A lysine on a strand near the start of the target chain sits at the heart of this binding site, with a small hydrophobic loop and several other basic residues nearby. The target is a bacterial ASCH domain-containing protein, and the binder is an antibody Fv. All structures and effects on binding described here are computed, not measured.

Target: MEHKMKLLPEPFELIKTRKKVIEVRLNDEKRQKIKIGDTIVFSKLPDLNEKLRVKVVGLLHYETFEQLYRDIPFKYFGREGKTLEWMLESTYKIYTREQERKYGVLGIRIELLE

Starting design: VH: QVQLQESGPGLVKPSETLSLTCTVSGGSSDRSLYSWGWIRQPPGKGLEWIGSIDYSGRTYYNPSLKSRVTISVDTSKNQFSLKMNSMTAADTAVYYCARQPGGDGSSELLYILSFFDYWGQGTLVTVSS VL: QSALTQPPSVSGAPGQRVAISCTGSSADFGAHMIVHWYQQLPRTAPKLLIYGNDLRRSGVPDRFSGSQSGTSASLVITGLQPEDEADYFCQSFDSSSKELVFGTGTKVTVL

This is the structural model for those sequences.
Amino acid sequence: MEHKMKLLPEPFELIKTRKKVIEVRLNDEKRQKIKIGDTIVFSKLPDLNEKLRVKVVGLLHYETFEQLYRDIPFKYFGREGKTLEWMLESTYKIYTREQERKYGVLGIRIELLE
Amino acid sequence: QVQLQESGPGLVKPSETLSLTCTVSGGSSDRSLYSWGWIRQPPGKGLEWIGSIDYSGRTYYNPSLKSRVTISVDTSKNQFSLKMNSMTAADTAVYYCARQPGGDGSSELLYILSFFDYWGQGTLVTVSS
Amino acid sequence: QSALTQPPSVSGAPGQRVAISCTGSSADFGAHMIVHWYQQLPRTAPKLLIYGNDLRRSGVPDRFSGSQSGTSASLVITGLQPEDEADYFCQSFDSSSKELVFGTGTKVTVL
Repeated sequence: MEHKMKLLPEPFELIKTRKKVIEVRLNDEKRQKIKIGDTIVFSKLPDLNEKLRVKVVGLLHYETFEQLYRDIPFKYFGREGKTLEWMLESTYKIYTREQERKYGVLGIRIELLE
Repeated sequence: QVQLQESGPGLVKPSETLSLTCTVSGGSSDRSLYSWGWIRQPPGKGLEWIGSIDYSGRTYYNPSLKSRVTISVDTSKNQFSLKMNSMTAADTAVYYCARQPGGDGSSELLYILSFFDYWGQGTLVTVSS
Repeated sequence: QSALTQPPSVSGAPGQRVAISCTGSSADFGAHMIVHWYQQLPRTAPKLLIYGNDLRRSGVPDRFSGSQSGTSASLVITGLQPEDEADYFCQSFDSSSKELVFGTGTKVTVL
């Protein structure tokens, strides 16, 4: 099954260069449809013309972003050298704690396809 | 290149309903990747987001306007529409439609990378008796 | 009421540097605010210049740059040109009210 998702240029390039191997999202209704073995097509913001295809090779469920960030070395997110506080502040610009409580958090382990 | 064009009446009487349509043409990208917004600008003043709609028909509204706004999409016609009830003189503004390449689901409504990359030329709506 | 506050106007001579601030509150926009910037030439629609704080849209001159620190963001124009005379708006997302908010706007005048 193929899923469509979007990325800012930096995380897009981090996946393209294989520095980022886990994408982190809320486990909302759209993400709950993702299964191991599925394909994700990432489109690069803002023009959505450049694309990367990845295979889902793992799904990591957590109740909170903090639990995920404490469990997984930041290099797997392409964020080596960042602090936990930086990661959480950046995360909660996008997501609310209410959404986090409602949906939980999903780490999507990916492998770049050609 | 994608183009957006607003259409609808330029004059609305007080208490009546504004109805505008934005027609989307051109562009080669998958339309299911986009959301579509309405923004207004009173003459000589700033910009106010009215609301947005994603390709699945999910709507997001400015809380201060929510009670009188409806946004809809007709994917077969590549159109999305704005209806705004109970118009007053304070609603006189240029109304723009615009495209949003960010956001692609309910949890991503709060994705703060929601920006407007292409805008229509705008249409002036005057509310006058 | 959530607000993104900008100075009403800034001015500079051709070739000079001007900066436009955009300030929100951490309660509304978070401690690490992300801001987009638009240019509006007279009687035209706004055009996206900068998205994601500092990412320049294709075709925007590199004399335009964006930055962010805390709940404040800045658009900087170096080498100011007469065609840069316009209104400039920042925009962000208020997570508390769940709304897209435009800044109050700044008129740039080229002297």

Binder residues carry the prefix H: (heavy) or L: (light), and target residues carry none. Numbering is sequential along each chain.

At the start, CDR-H1 meets Lys4, Lys6 and Leu48. CDR-H3 hydrogen-bonds to Lys6 and reaches Leu8, Leu45, Pro46, Lys30, Arg31 and Ile94, while the light chain touches Pro46 and Lys93. This design is the current lead until a variant surpasses it.

## Variant 1

With H:Leu33 to Phe, H:Ser107 to Phe and H:Leu113 to Ile, the variant should bind much less tightly than the current lead. H:Phe33 preserves the contacts with Lys4, Lys6 and Leu48. However, H:Phe107 loses serine's hydrogen bonds to Asp28 and Arg31, and H:Ile113 leaves Leu8, so these two are the likelier culprits.

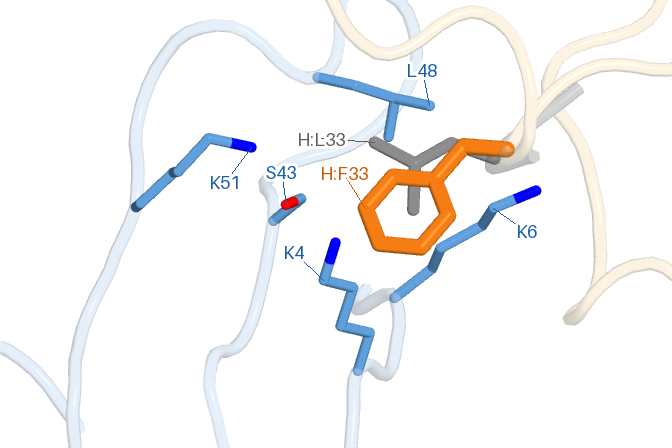
H:Leu33 to Phe near Lys4, Lys6 and Leu48, with the old side chain gray, the new one orange and target residues blue. Dashes in these pictures mark polar contacts in a single prediction; some don't hold up in repeat predictions, and the text doesn't count them.

## Variant 2

By the model's reckoning, H:Asp104 to Glu with L:Tyr51 to Glu makes a far weaker binder. The complex cannot be placed reliably. H:Asp104 ordinarily pairs with Lys30, and the framework residue L:Tyr51 rests against Pro46, where a carboxylate is probably a poor replacement for a ring.

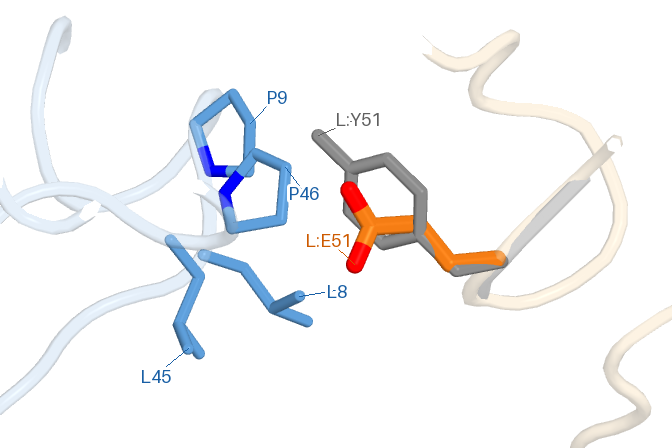
L:Tyr51 to Glu near Leu45 and Pro46, overlaid on the earlier pose.

## Variant 3

H:Glu108 to Trp with L:His32 to Asp is thought to leave the antibody less able to bind. The H:Glu108 salt bridge to Arg31 and the L:His32 packing against Lys93 both disappear. Neither replacement finds a stable partner, although aspartate could in principle pair with lysine.

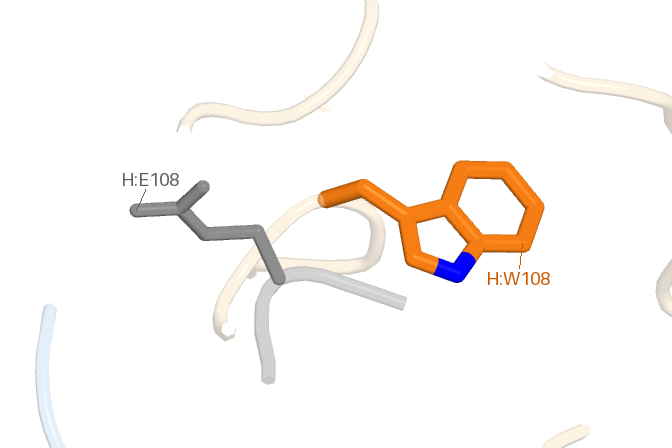
H:Glu108 to Trp, with no target residue close enough to draw.

## Variant 4

The variant with H:Pro101 to Ile and H:Phe115 to Trp should bind less tightly. H:Pro101 bonds to Lys6 through its backbone and nestles against Leu45, Pro46 and Leu48, which isoleucine only grazes. H:Trp115 adds Leu45 to its Pro46 contact, and neighboring residues take up Lys6, apparently without compensating.

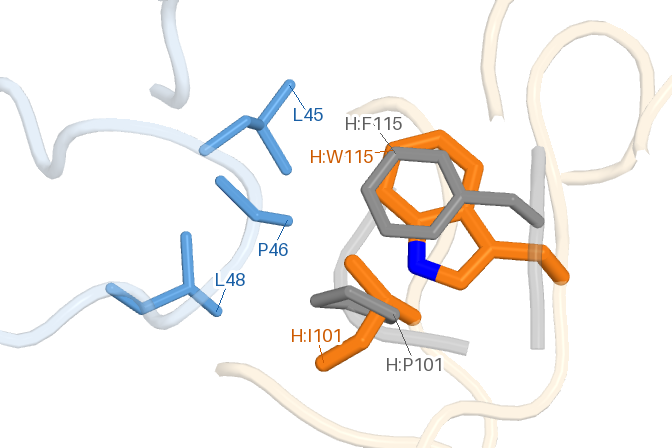
H:Pro101 to Ile and H:Phe115 to Trp beside Leu45, Pro46 and Leu48.

## Variant 5

Combining H:Gly102 to Asn with H:Phe115 to Arg gives, in the model, a much weaker binder. No dependable binding orientation emerges. Asparagine may crowd the space near Lys6 and Leu45, while arginine brings charge to a nonpolar contact with Pro46.

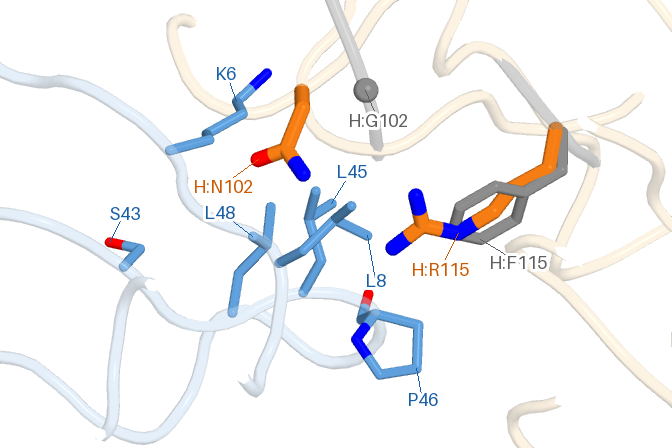
H:Gly102 to Asn and H:Phe115 to Arg near Lys6, Leu45 and Pro46, overlaid on the earlier pose.

## Variant 6

H:Ser29 to Thr with H:Leu33 to Thr is expected to reduce binding. Neither H:Ser29 nor its replacement engages the target steadily. H:Thr33 keeps the backbone hydrogen bond to Lys6 but loses the packing against Lys4, Lys6 and Leu48, probably because it is shorter and more polar.

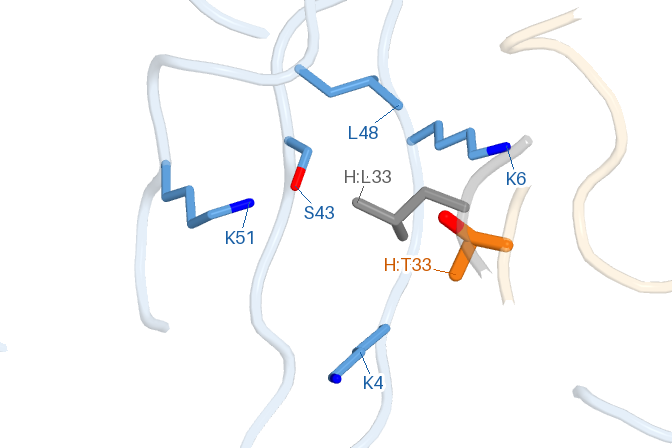
H:Leu33 to Thr near Lys4, Lys6 and Leu48.

## Variant 7

With H:Leu110 to Arg, H:Tyr111 to Pro and L:His32 to Arg, the antibody should bind less tightly. Unlike leucine, H:Arg110 reaches Tyr95, packing and hydrogen-bonding there, but its charge lies close to Arg25 and Arg31 and may be repelled. H:Pro111 and L:Arg32 largely give up the packing against Ile94 and Lys93, respectively.

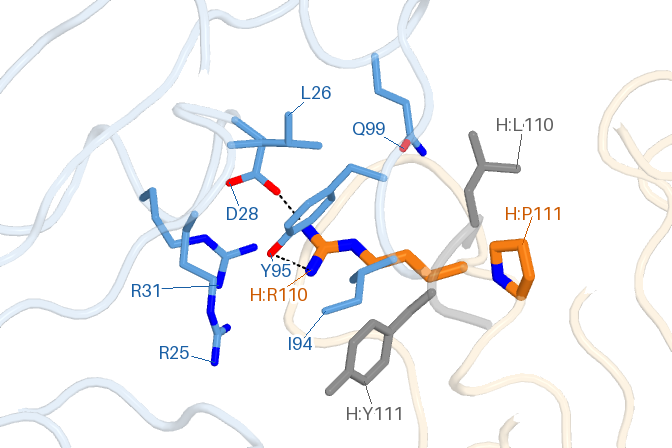
H:Leu110 to Arg and H:Tyr111 to Pro near Arg25, Arg31, Ile94 and Tyr95.

## Variant 8

By the model's reckoning, H:Ser28 to Asp with L:His32 to Tyr makes a stronger binder. H:Asp28, like the serine, has no persistent contact here. L:Tyr32 extends histidine's Lys93 contact to Glu89 and Tyr92, suggesting that this surface suits a broad, neutral ring. Both substitutions enter the current lead.

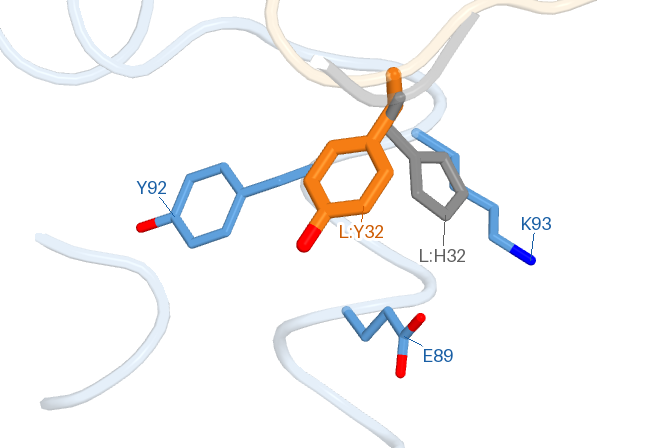
L:His32 to Tyr beside Glu89, Tyr92 and Lys93.

## Variant 9

H:Pro101 to Trp, H:Ser106 to Glu and H:Ile112 to Phe are thought to leave the antibody far less able to bind. The model finds no convincing arrangement. All three enlarge CDR-H3 side chains: H:Pro101 lies against Pro46 and Leu48, H:Ser106 near Lys30, and H:Ile112 against Ile94. Crowding is plausible, though its source is unresolved.

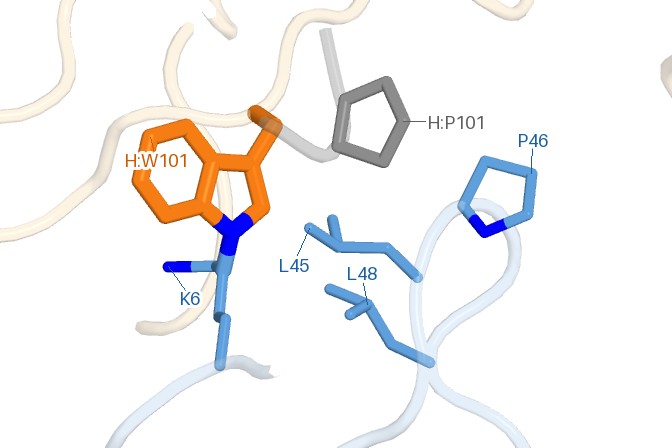
H:Pro101 to Trp near Lys6, Leu45, Pro46 and Leu48.

## Variant 10

The variant with H:Ser107 to Ala and H:Asp117 to Asn should bind about as well as the current lead. H:Ser107 now only brushes Tyr103, and alanine bonds to Asp28 through its backbone. H:Asn117 replaces a like-charge encounter with Asp47 by hydrogen bonds to Asp47 and the Pro46 backbone. CDR-H1 loses contacts with Asp47, Leu48 and Asn49, perhaps offsetting the gains. Neither substitution is kept.

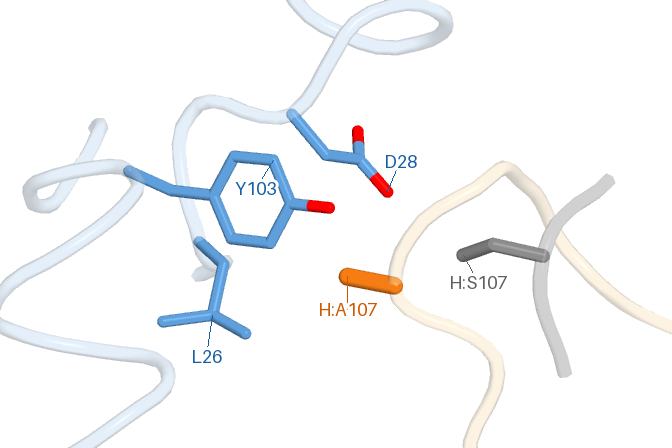
H:Ser107 to Ala near Leu26, Asp28 and Tyr103.

## Variant 11

Together, H:Gly102 to Ala, H:Tyr111 to Ser and L:Ser96 to Ile make a stronger binder in the model. H:Ala102 retains glycine's backbone hydrogen bond to Lys6, and the other two positions lack steady contacts before and after. Elsewhere, H:Asp28 pairs with Lys51 and H:Pro101 packs against Lys6, while some hydrogen bonds lapse. The contacts do not clearly explain the gain. All three join the current lead.

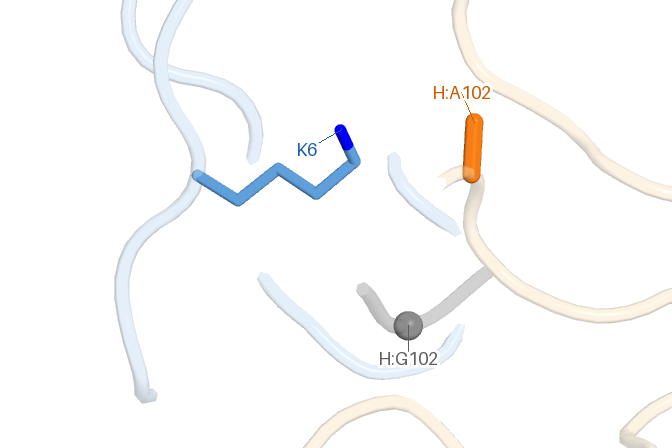
H:Gly102 to Ala beside Lys6.

## Variant 12

H:Pro101 to Ile, H:Asp104 to Pro and H:Ser107 to Ala are expected to impair binding severely. The antibody shifts on the target. H:Pro104 reaches Lys6, Leu8 and Arg25 but cannot replace aspartate's salt bridges to Lys30 and Arg31, a likely cost. H:Ile101 loses proline's packing against Lys6 and Leu45, and H:Ala107, like the serine, makes only glancing contact.

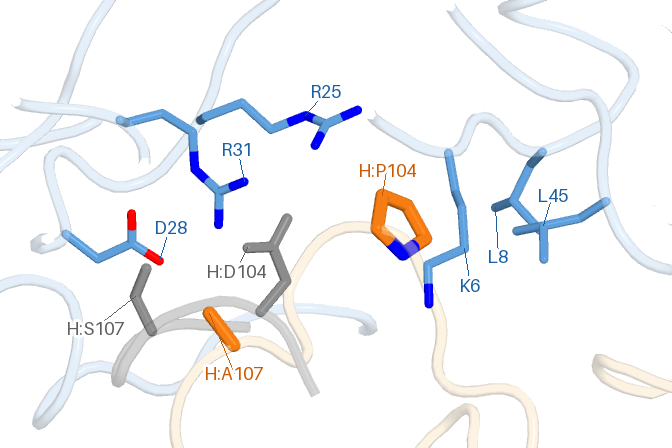
H:Asp104 to Pro and H:Ser107 to Ala near Lys6, Arg25, Asp28 and Arg31.

## Variant 13

With H:Glu108 to Tyr and H:Phe115 to Leu, the antibody should bind more tightly. H:Glu108 has no stable partner in the current lead, whereas tyrosine packs against Lys6, Arg25 and Tyr95 and hydrogen-bonds to the Lys6 backbone. Tryptophan made no such contacts in variant 3, so the phenol's shape and hydroxyl may matter. H:Leu115 keeps Pro46 but releases Leu45. Both substitutions pass into the current lead.

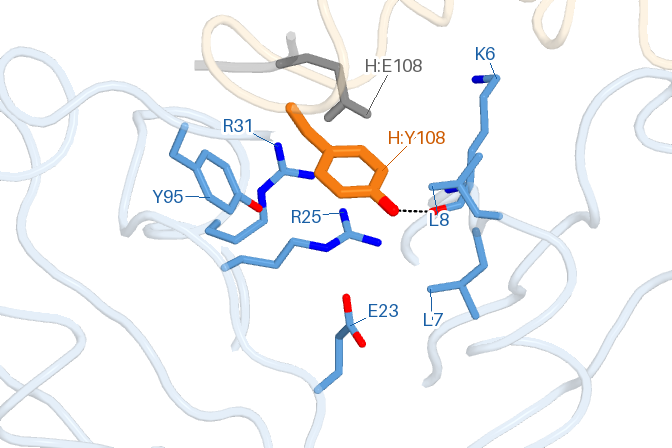
H:Glu108 to Tyr among Lys6, Arg25 and Tyr95.

## Variant 14

By the model's reckoning, H:Ser32 to Gly with H:Gly105 to Lys makes a far weaker binder. The H:Ser32 hydrogen bond to Lys4 is lost. H:Gly105 skirts Asp28, Lys30 and Arg31, but lysine finds no partner on this largely basic patch. Neighboring H:Asp104 also loses its contacts with Met5, Lys6 and Arg25, suggesting a disturbed loop.

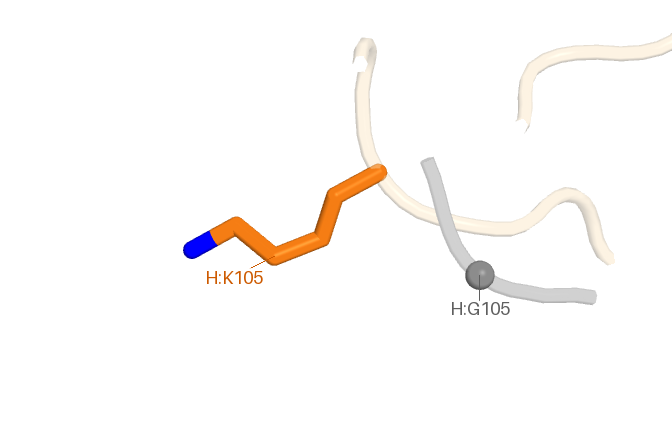
H:Gly105 to Lys, with no target residue close enough to draw.

## Variant 15

H:Tyr108 to Val with L:Tyr51 to Lys is thought to leave the antibody much less able to bind. Its placement becomes uncertain. Valine lacks the reach and hydroxyl that engage Lys6, Arg25 and Tyr95, and L:Lys51 again swaps the ring against Pro46 for a charge. Either could be responsible.

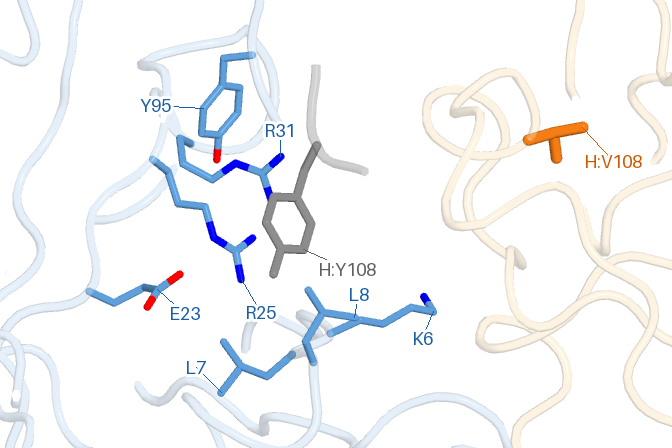
H:Tyr108 to Val near Lys6, Arg25 and Tyr95, overlaid on the earlier pose.

## Variant 16

The variant with H:Asp30 to Thr and H:Leu113 to Thr should bind far less tightly. H:Thr30 still touches Lys4 but forfeits the salt bridge, and H:Thr113 scarcely reaches Leu45, which leucine packs against. H:Ser107 also loses contacts with Leu26 and Asp28. New contacts with Ile94, Leu45 and Pro46 apparently cannot compensate.

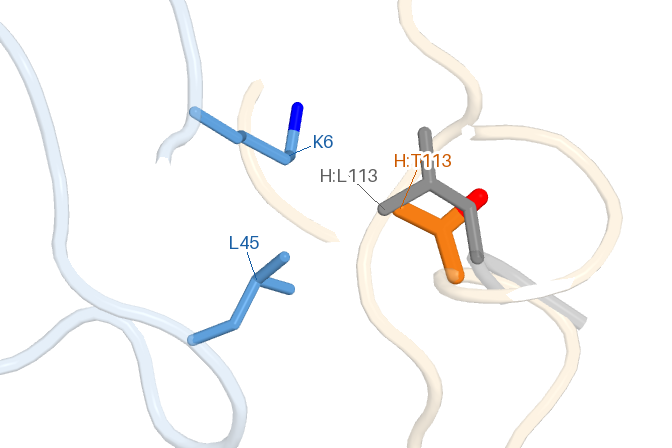
H:Leu113 to Thr near Lys6 and Leu45.

## Resulting design

The best design is variant 13, which also carries the substitutions of variants 8 and 11. It is predicted to bind far better than the starting design, through a confidently modelled interface.

Final design: VH: QVQLQESGPGLVKPSETLSLTCTVSGGDSDRSLYSWGWIRQPPGKGLEWIGSIDYSGRTYYNPSLKSRVTISVDTSKNQFSLKMNSMTAADTAVYYCARQPAGDGSSYLLSILSLFDYWGQGTLVTVSS VL: QSALTQPPSVSGAPGQRVAISCTGSSADFGAYMIVHWYQQLPRTAPKLLIYGNDLRRSGVPDRFSGSQSGTSASLVITGLQPEDEADYFCQSFDSISKELVFGTGTKVTVL

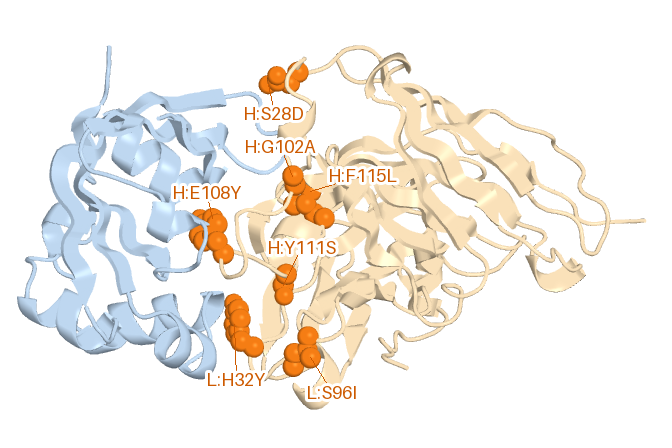
The complete complex, with the target pale blue, the binder pale orange and side chains that differ from the start as orange spheres.

Because every variant combines substitutions, preferences at individual positions are inferences. The predictions favor acidic side chains facing the target's basic residues: H:Asp104 at Arg25, Lys30 and Arg31, H:Asp30 at Lys4, and H:Asp28 at Lys51. Around Lys6, they favor proline at H:101, a small residue at H:102 and tyrosine at H:108. Serines at H:32, H:106 and H:107 supply hydrogen bonds, although alanine appears tolerable at H:107.

Leu8, Leu45, Pro46 and Ile94 call for nonpolar partners, supplied by H:Leu109, H:Ile112, H:Leu113 and H:Leu115. Tyrosine rings suit Leu48 (H:Tyr34), Pro46 (L:Tyr51) and Lys93 (L:Tyr32). The predictions argue against positive charge near Arg25 and Arg31, charged side chains against Pro46, bulk at H:101, H:102 or H:107, and shortening H:Leu33 or H:Leu113 to threonine.